Redesigning a minibinder against a periplasmic heavy metal sensor

The target is the periplasmic heavy metal sensor of a Prevotellaceae bacterium.

Target sequence: MSMKTYKRLNWLQRATCAIVIMVAAMAGMYAQPKGERFSPEQFRVHLEGYISHEAGLTASEGKAFFPLFHEMKEKQHKLQDKIFRLKRNGPASNASDKDFATAVLNIKSLEVKKAELEEQYYKKMCKAIPARKVYLAMKAEDRFHRKMLRDFKRRGSRK

Starting binder sequence: DELEERILRRLSEELGLTEYNQDIIREFFRLRREKRAEEGEETEEEEEEELEEAAILLALILAFHPPNPDEEAIEAAEEAAA

All structures and binding outcomes here are computed predictions, not laboratory measurements.

The first variant carries Y20R. Binder Tyr20, on helix 2, rests against target Gln80 and Phe84. The variant is predicted to bind far more weakly. No reliable arrangement of the complex emerges, so contacts cannot explain why.

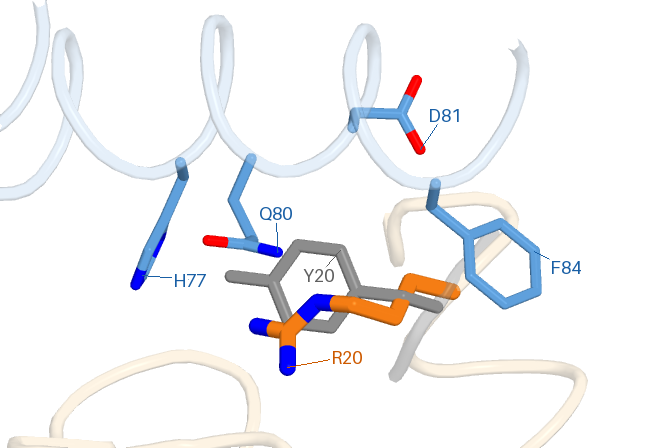
Y20R near target Gln80, Asp81 and Phe84, with the old side chain gray, the new orange and target residues blue. Each close-up shows one of several predicted models, with close polar atoms joined by dashes; a bond that most other predictions lack is treated as absent in the text.

L57Y, I61Y and A63N alter helix 3, where binder Leu57 touches target Phe152, Ile61 touches Phe43, Met148 and Leu149, and Ala63 makes a backbone hydrogen bond to His77. Predicted binding is much weaker. The placement is uncertain, but two tyrosines may crowd this hydrophobic surface.

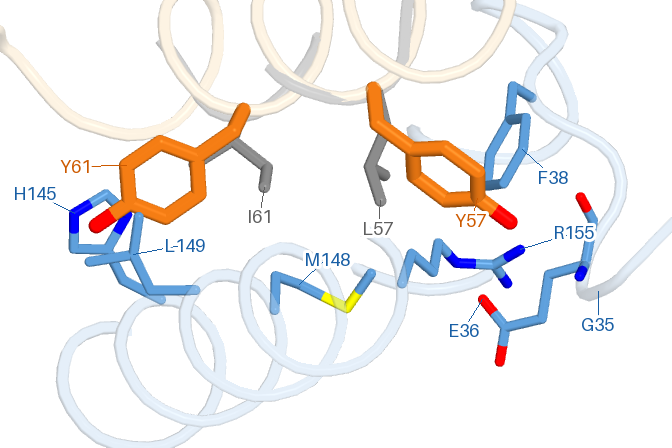
L57Y and I61Y, overlaid on the earlier pose, near target Phe38, Met148 and Leu149.

Next come D23E, L62I, A63K and P67E. Binder Asp23 touches target Phe84, positions 62 and 63 hydrogen-bond to His77, and Pro67 lies against Gln76, His77 and Gln80. This variant is predicted to bind more weakly. The binder shifts, and its Glu67 pairs with target Lys73 but approaches Glu118 and Glu141, suggesting repulsion.

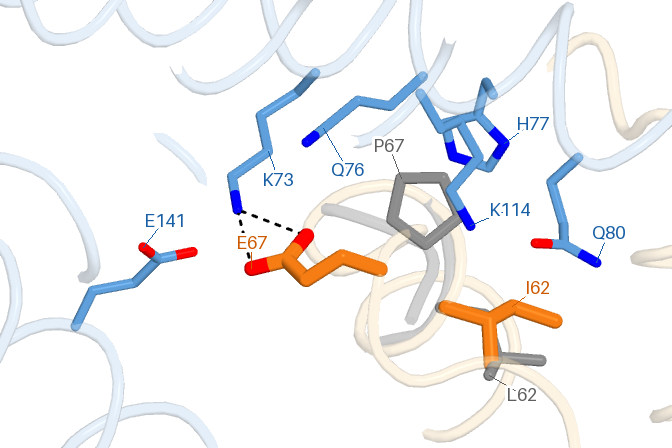
P67E and L62I near target Lys73, His77 and Glu141.

E14P, Y20A, L62M and H65R include binder His65, a loop residue touching target His77, Glu141 and His145; binder Glu14 has no steady partner. Modelled binding is far weaker. In a shifted pose, binder Arg65 retains only target His145, and Ala20 only Phe84. Proline may also disturb helix 1.

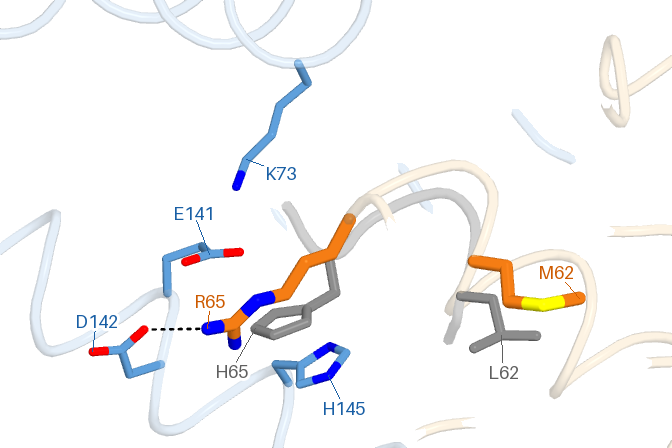
H65R and L62M near target Lys73, Glu141 and His145.

E19D shortens binder Glu19, which sits by target Asp81, Phe84 and Arg85. The variant is predicted to bind about as tightly as the incumbent, still the starting design. Aspartate loses Arg85 but preserves the charge and the backbone hydrogen bond to Asp81, which may explain the tie.

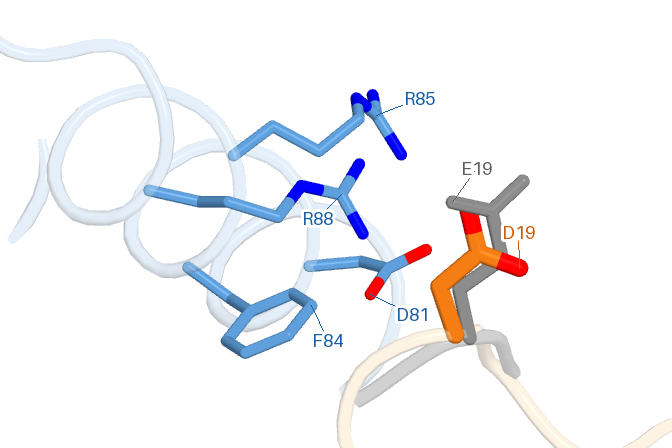
E19D near target Asp81, Phe84 and Arg85, with the old binder overlaid on the new pose.

E19D, A63V, H65F and P67Q revisit positions facing target Asp81, His77, Glu141 and Gln76, respectively. Predicted binding hardly changes. Binder Phe65 reaches target Phe43, Leu47 and Phe144, while Gln67 hydrogen-bonds to Lys73 and Glu141. Contacts lost as the binder shifts may cancel these gains.

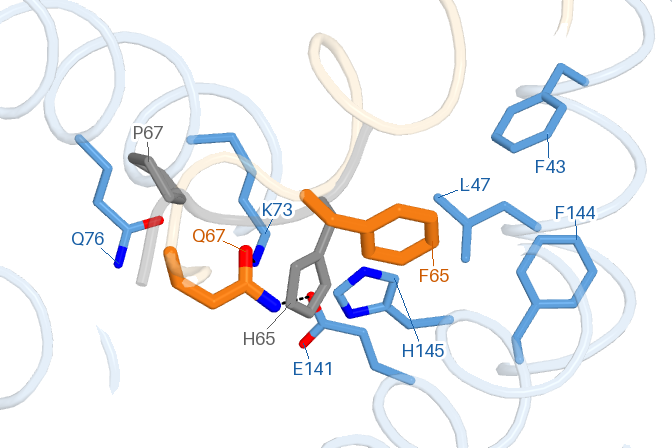
H65F and P67Q near target Phe43, Lys73, Glu141 and Phe144.

E53L, L60I and F64W replace binder residues that together cover target Phe38, Pro40 and Phe43; binder Glu53 also pairs with target Arg155. The variant is predicted to bind much more weakly, with no dependable pose. The lost charge or altered side-chain shapes could be responsible.

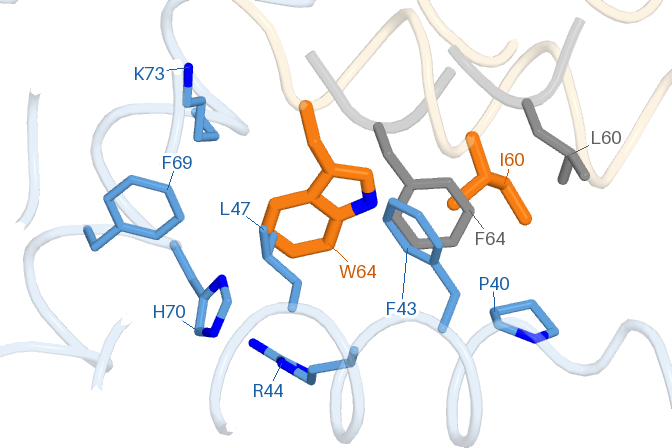
F64W and L60I near target Pro40, Phe43 and Leu47.

A54L enlarges binder Ala54, which only grazes target Phe152 from helix 3. The variant is predicted to bind more tightly and becomes the incumbent. Leucine lies against target Phe152, Arg155 and Gly156, probably filling space that alanine leaves empty.

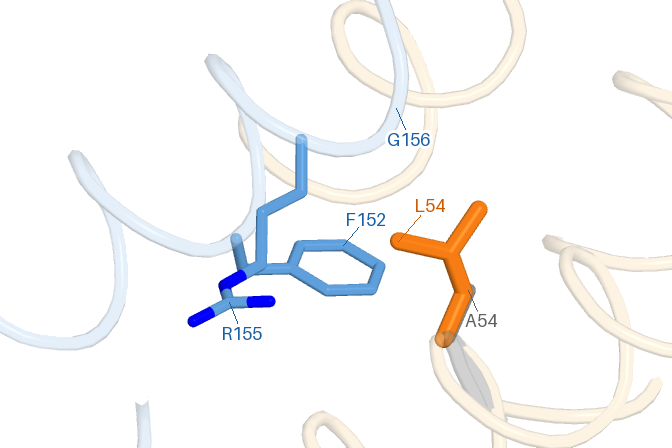
A54L near target Phe152, Arg155 and Gly156.

Y20R, D23Y, A63V and P67N follow. Binder Tyr20 and Asp23 touch target Phe84, while Ala63 and Pro67 meet His77. The combination is predicted to bind more tightly, and all four substitutions are kept. Binder Tyr23 spans target Phe84 and Arg88, Arg20 preserves the old tyrosine's contacts, and Val63 and Asn67 merely brush the target. The added ring may help, though no variant isolates it. Y20R alone fares badly in the starting design, so context seems to matter.

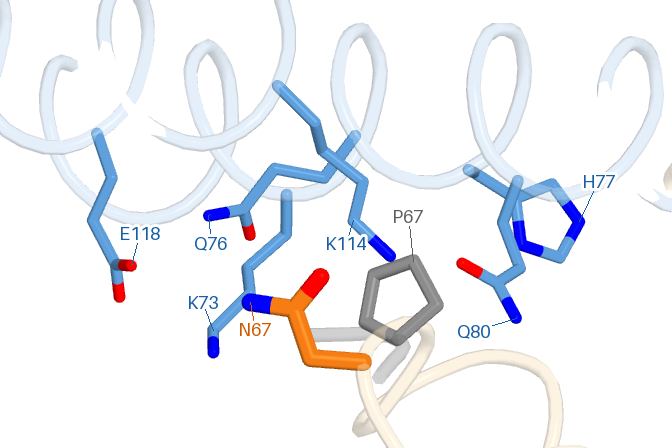
P67N near target Gln76, Lys114 and Glu118.

E19D, L57Q and H65F replace binder residues touching target Arg85, Phe152 and Glu141, respectively. Computed binding is about the same, and the incumbent stays. Binder Gln57 retains target Phe152, and Phe65 again reaches Phe43, Leu47 and Phe144. A gain and a loss may be cancelling.

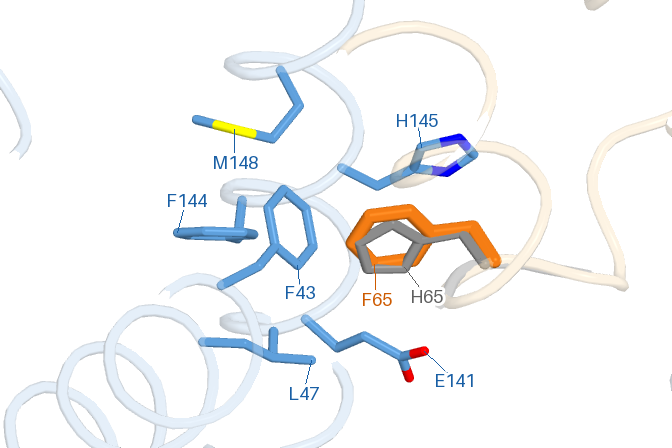
H65F near target Phe43, Leu47 and Phe144.

E19D now appears alone, with binder Glu19 contacting target Asp81 and Arg85. Predicted binding is essentially unchanged. Aspartate keeps both partners, suggesting that side-chain length matters little here.

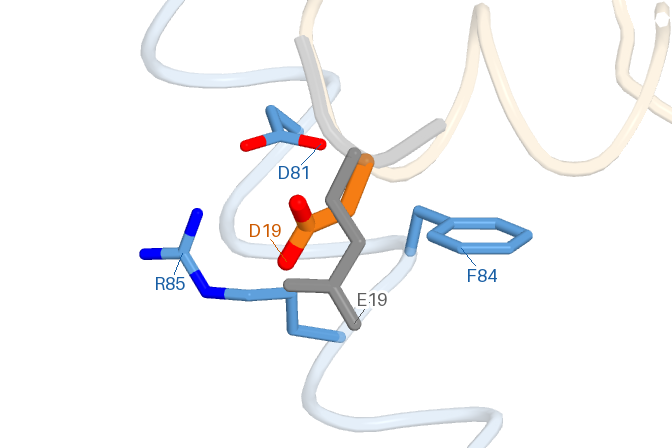
E19D near target Asp81, Phe84 and Arg85.

L11I, E14F, R36S and L58I span three helices. In the incumbent, Leu11 and Glu14 touch target Phe38, Arg36 touches Arg158, and Leu58 touches Phe152. The variant is predicted to bind far more weakly. Binder Ile11 and Ser36 lack steady partners, Phe14 meets target Pro40, and Ile58 retains Phe152. Helix 1 losing its hold on target Phe38 may contribute.

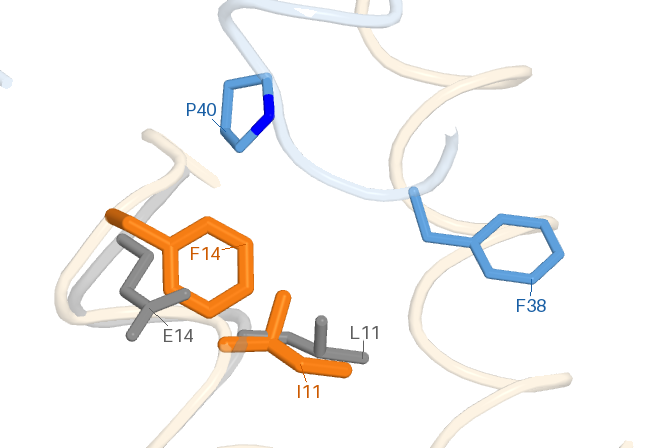
E14F and L11I near target Phe38 and Pro40.

L57Q alone makes binder Leu57 polar where it meets target Phe152. The variant is predicted to bind more weakly. Glutamine touches target Phe38 and Phe152, while helix 1 releases Phe38. An amide probably suits these rings poorly, which suggests that H65F offsets it in the earlier combination.

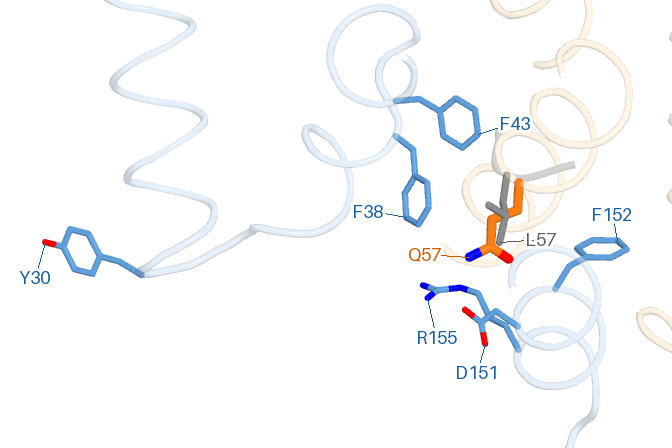
L57Q near target Phe38 and Phe152.

L11A, E41D, L58W and F64L come together. Binder Leu11 touches target Phe38, Glu41 pairs with Arg158, Leu58 meets Phe152, and Phe64 covers Phe43, Arg44 and Leu47. Expected binding is weaker. Binder Asp41 keeps its salt bridge and Trp58 adds target Leu149, but Ala11 loses contact and Leu64 retains only Phe43. Reduced hydrophobic coverage is a plausible cause.

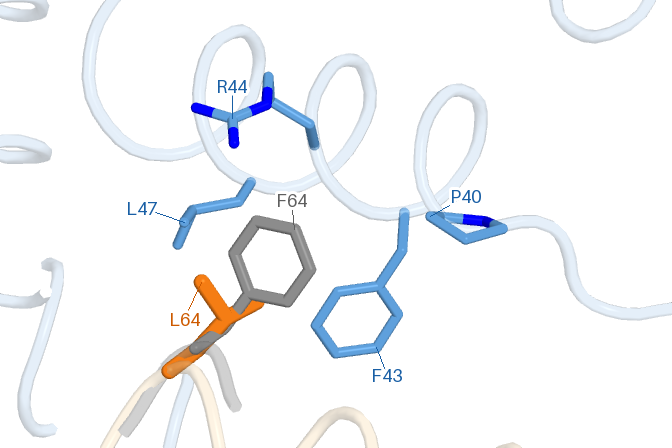
F64L near target Phe43, Arg44 and Leu47.

The next set is E14M, E47Q, L54Y and I61M. Binder Glu14 touches target Phe38, Glu47 grazes Arg158, and Leu54 and Ile61 share Phe152. This variant is predicted to bind much more weakly. Binder Met14 moves to target Pro40, Gln47 loses contact, and Met61 keeps its partners. Binder Tyr54 hydrogen-bonds to the backbone of target Arg155 but leaves Phe152, possibly a poor exchange.

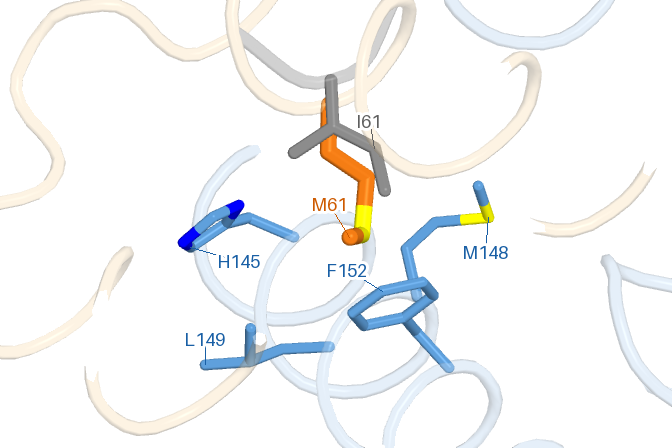
I61M near target Met148, Leu149 and Phe152.

R20Q, I61E, N68Q and A76K include binder Ile61, which lies on target Met148, Leu149 and Phe152; the others touch target Phe84, His145 and Lys153, respectively. Predicted binding falls sharply. The pose shifts, and binder Glu61 hydrogen-bonds to target His145 while abandoning Met148 and Leu149. Charge is probably costly on this nonpolar patch, although the other substitutions may contribute.

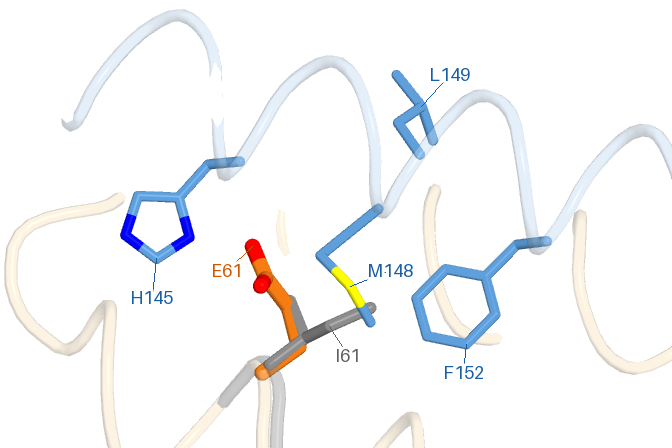
I61E near target His145, Met148 and Leu149.

E19D, I24F and H65F are combined. Binder Glu19 touches target Asp81 and Arg85, Ile24 has no steady partner, and His65 meets Glu141 and His145. The variant is predicted to bind more tightly and replaces the incumbent. Binder Phe24 reaches target Phe84, and Phe65 adds Phe43, Leu47 and Phe144. Since E19D alone is neutral, one or both rings probably supply the gain, even though helix 1 releases target Phe38.

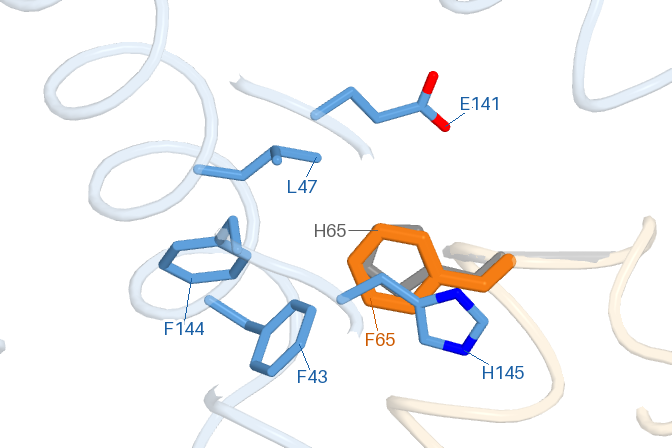
H65F near target Phe43, Leu47 and Phe144.

R32Y replaces binder Arg32, a helix 2 residue without lasting target contact. The variant is predicted to bind more weakly. Tyrosine finds no partner either, and contacts with target Arg37, His77 and Arg158 are lost elsewhere. Direct contacts do not explain this result.

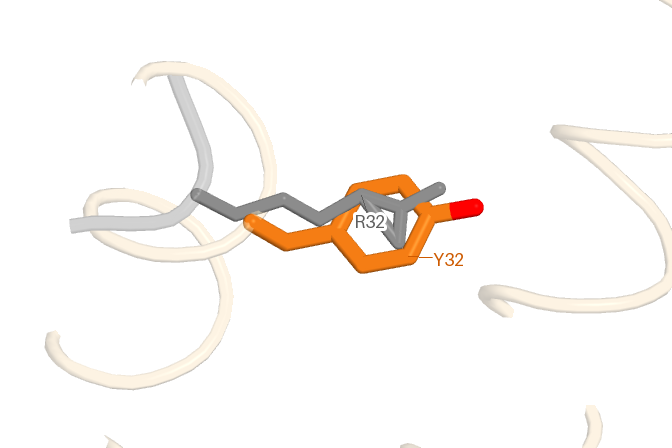
R32Y, with no target residue close enough to draw.

The best design carries E19D, Y20R, D23Y, I24F, A54L, A63V, H65F and P67N. It is predicted to bind far more tightly than the start, with a confidently modelled interface.

Final binder sequence: DELEERILRRLSEELGLTDRNQYFIREFFRLRREKRAEEGEETEEEEEEELEELAILLALILVFFPNNPDEEAIEAAEEAAA

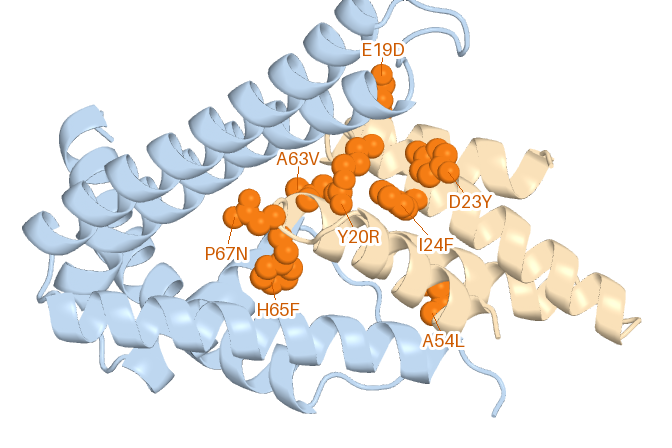
The final complex, with the target pale blue, the binder pale orange and substituted side chains as orange spheres.

The predictions favor a hydrophobic face on binder helix 3 and the following loop. Leucines at 54, 57 and 58 surround target Phe152, isoleucine at 61 covers target Met148 and Leu149, and leucine at 60 with phenylalanines at 64 and 65 gathers around target Phe43. Single substitutions support the choices at 54 and 57; the rest are inferred from combinations. On helix 2, aromatic side chains at 23 and 24 appear to suit target Phe84, and either acidic residue serves at 19. At the edge, binder carboxylates pair with target Arg37, Arg146 and Arg158.

The predictions argue against glutamine at binder position 57 and tyrosine at 32. Less certainly, they disfavor negative charge at 61 or 67, tyrosines in place of the aliphatic residues of helix 3, and either enlarging or shrinking the phenylalanine at 64.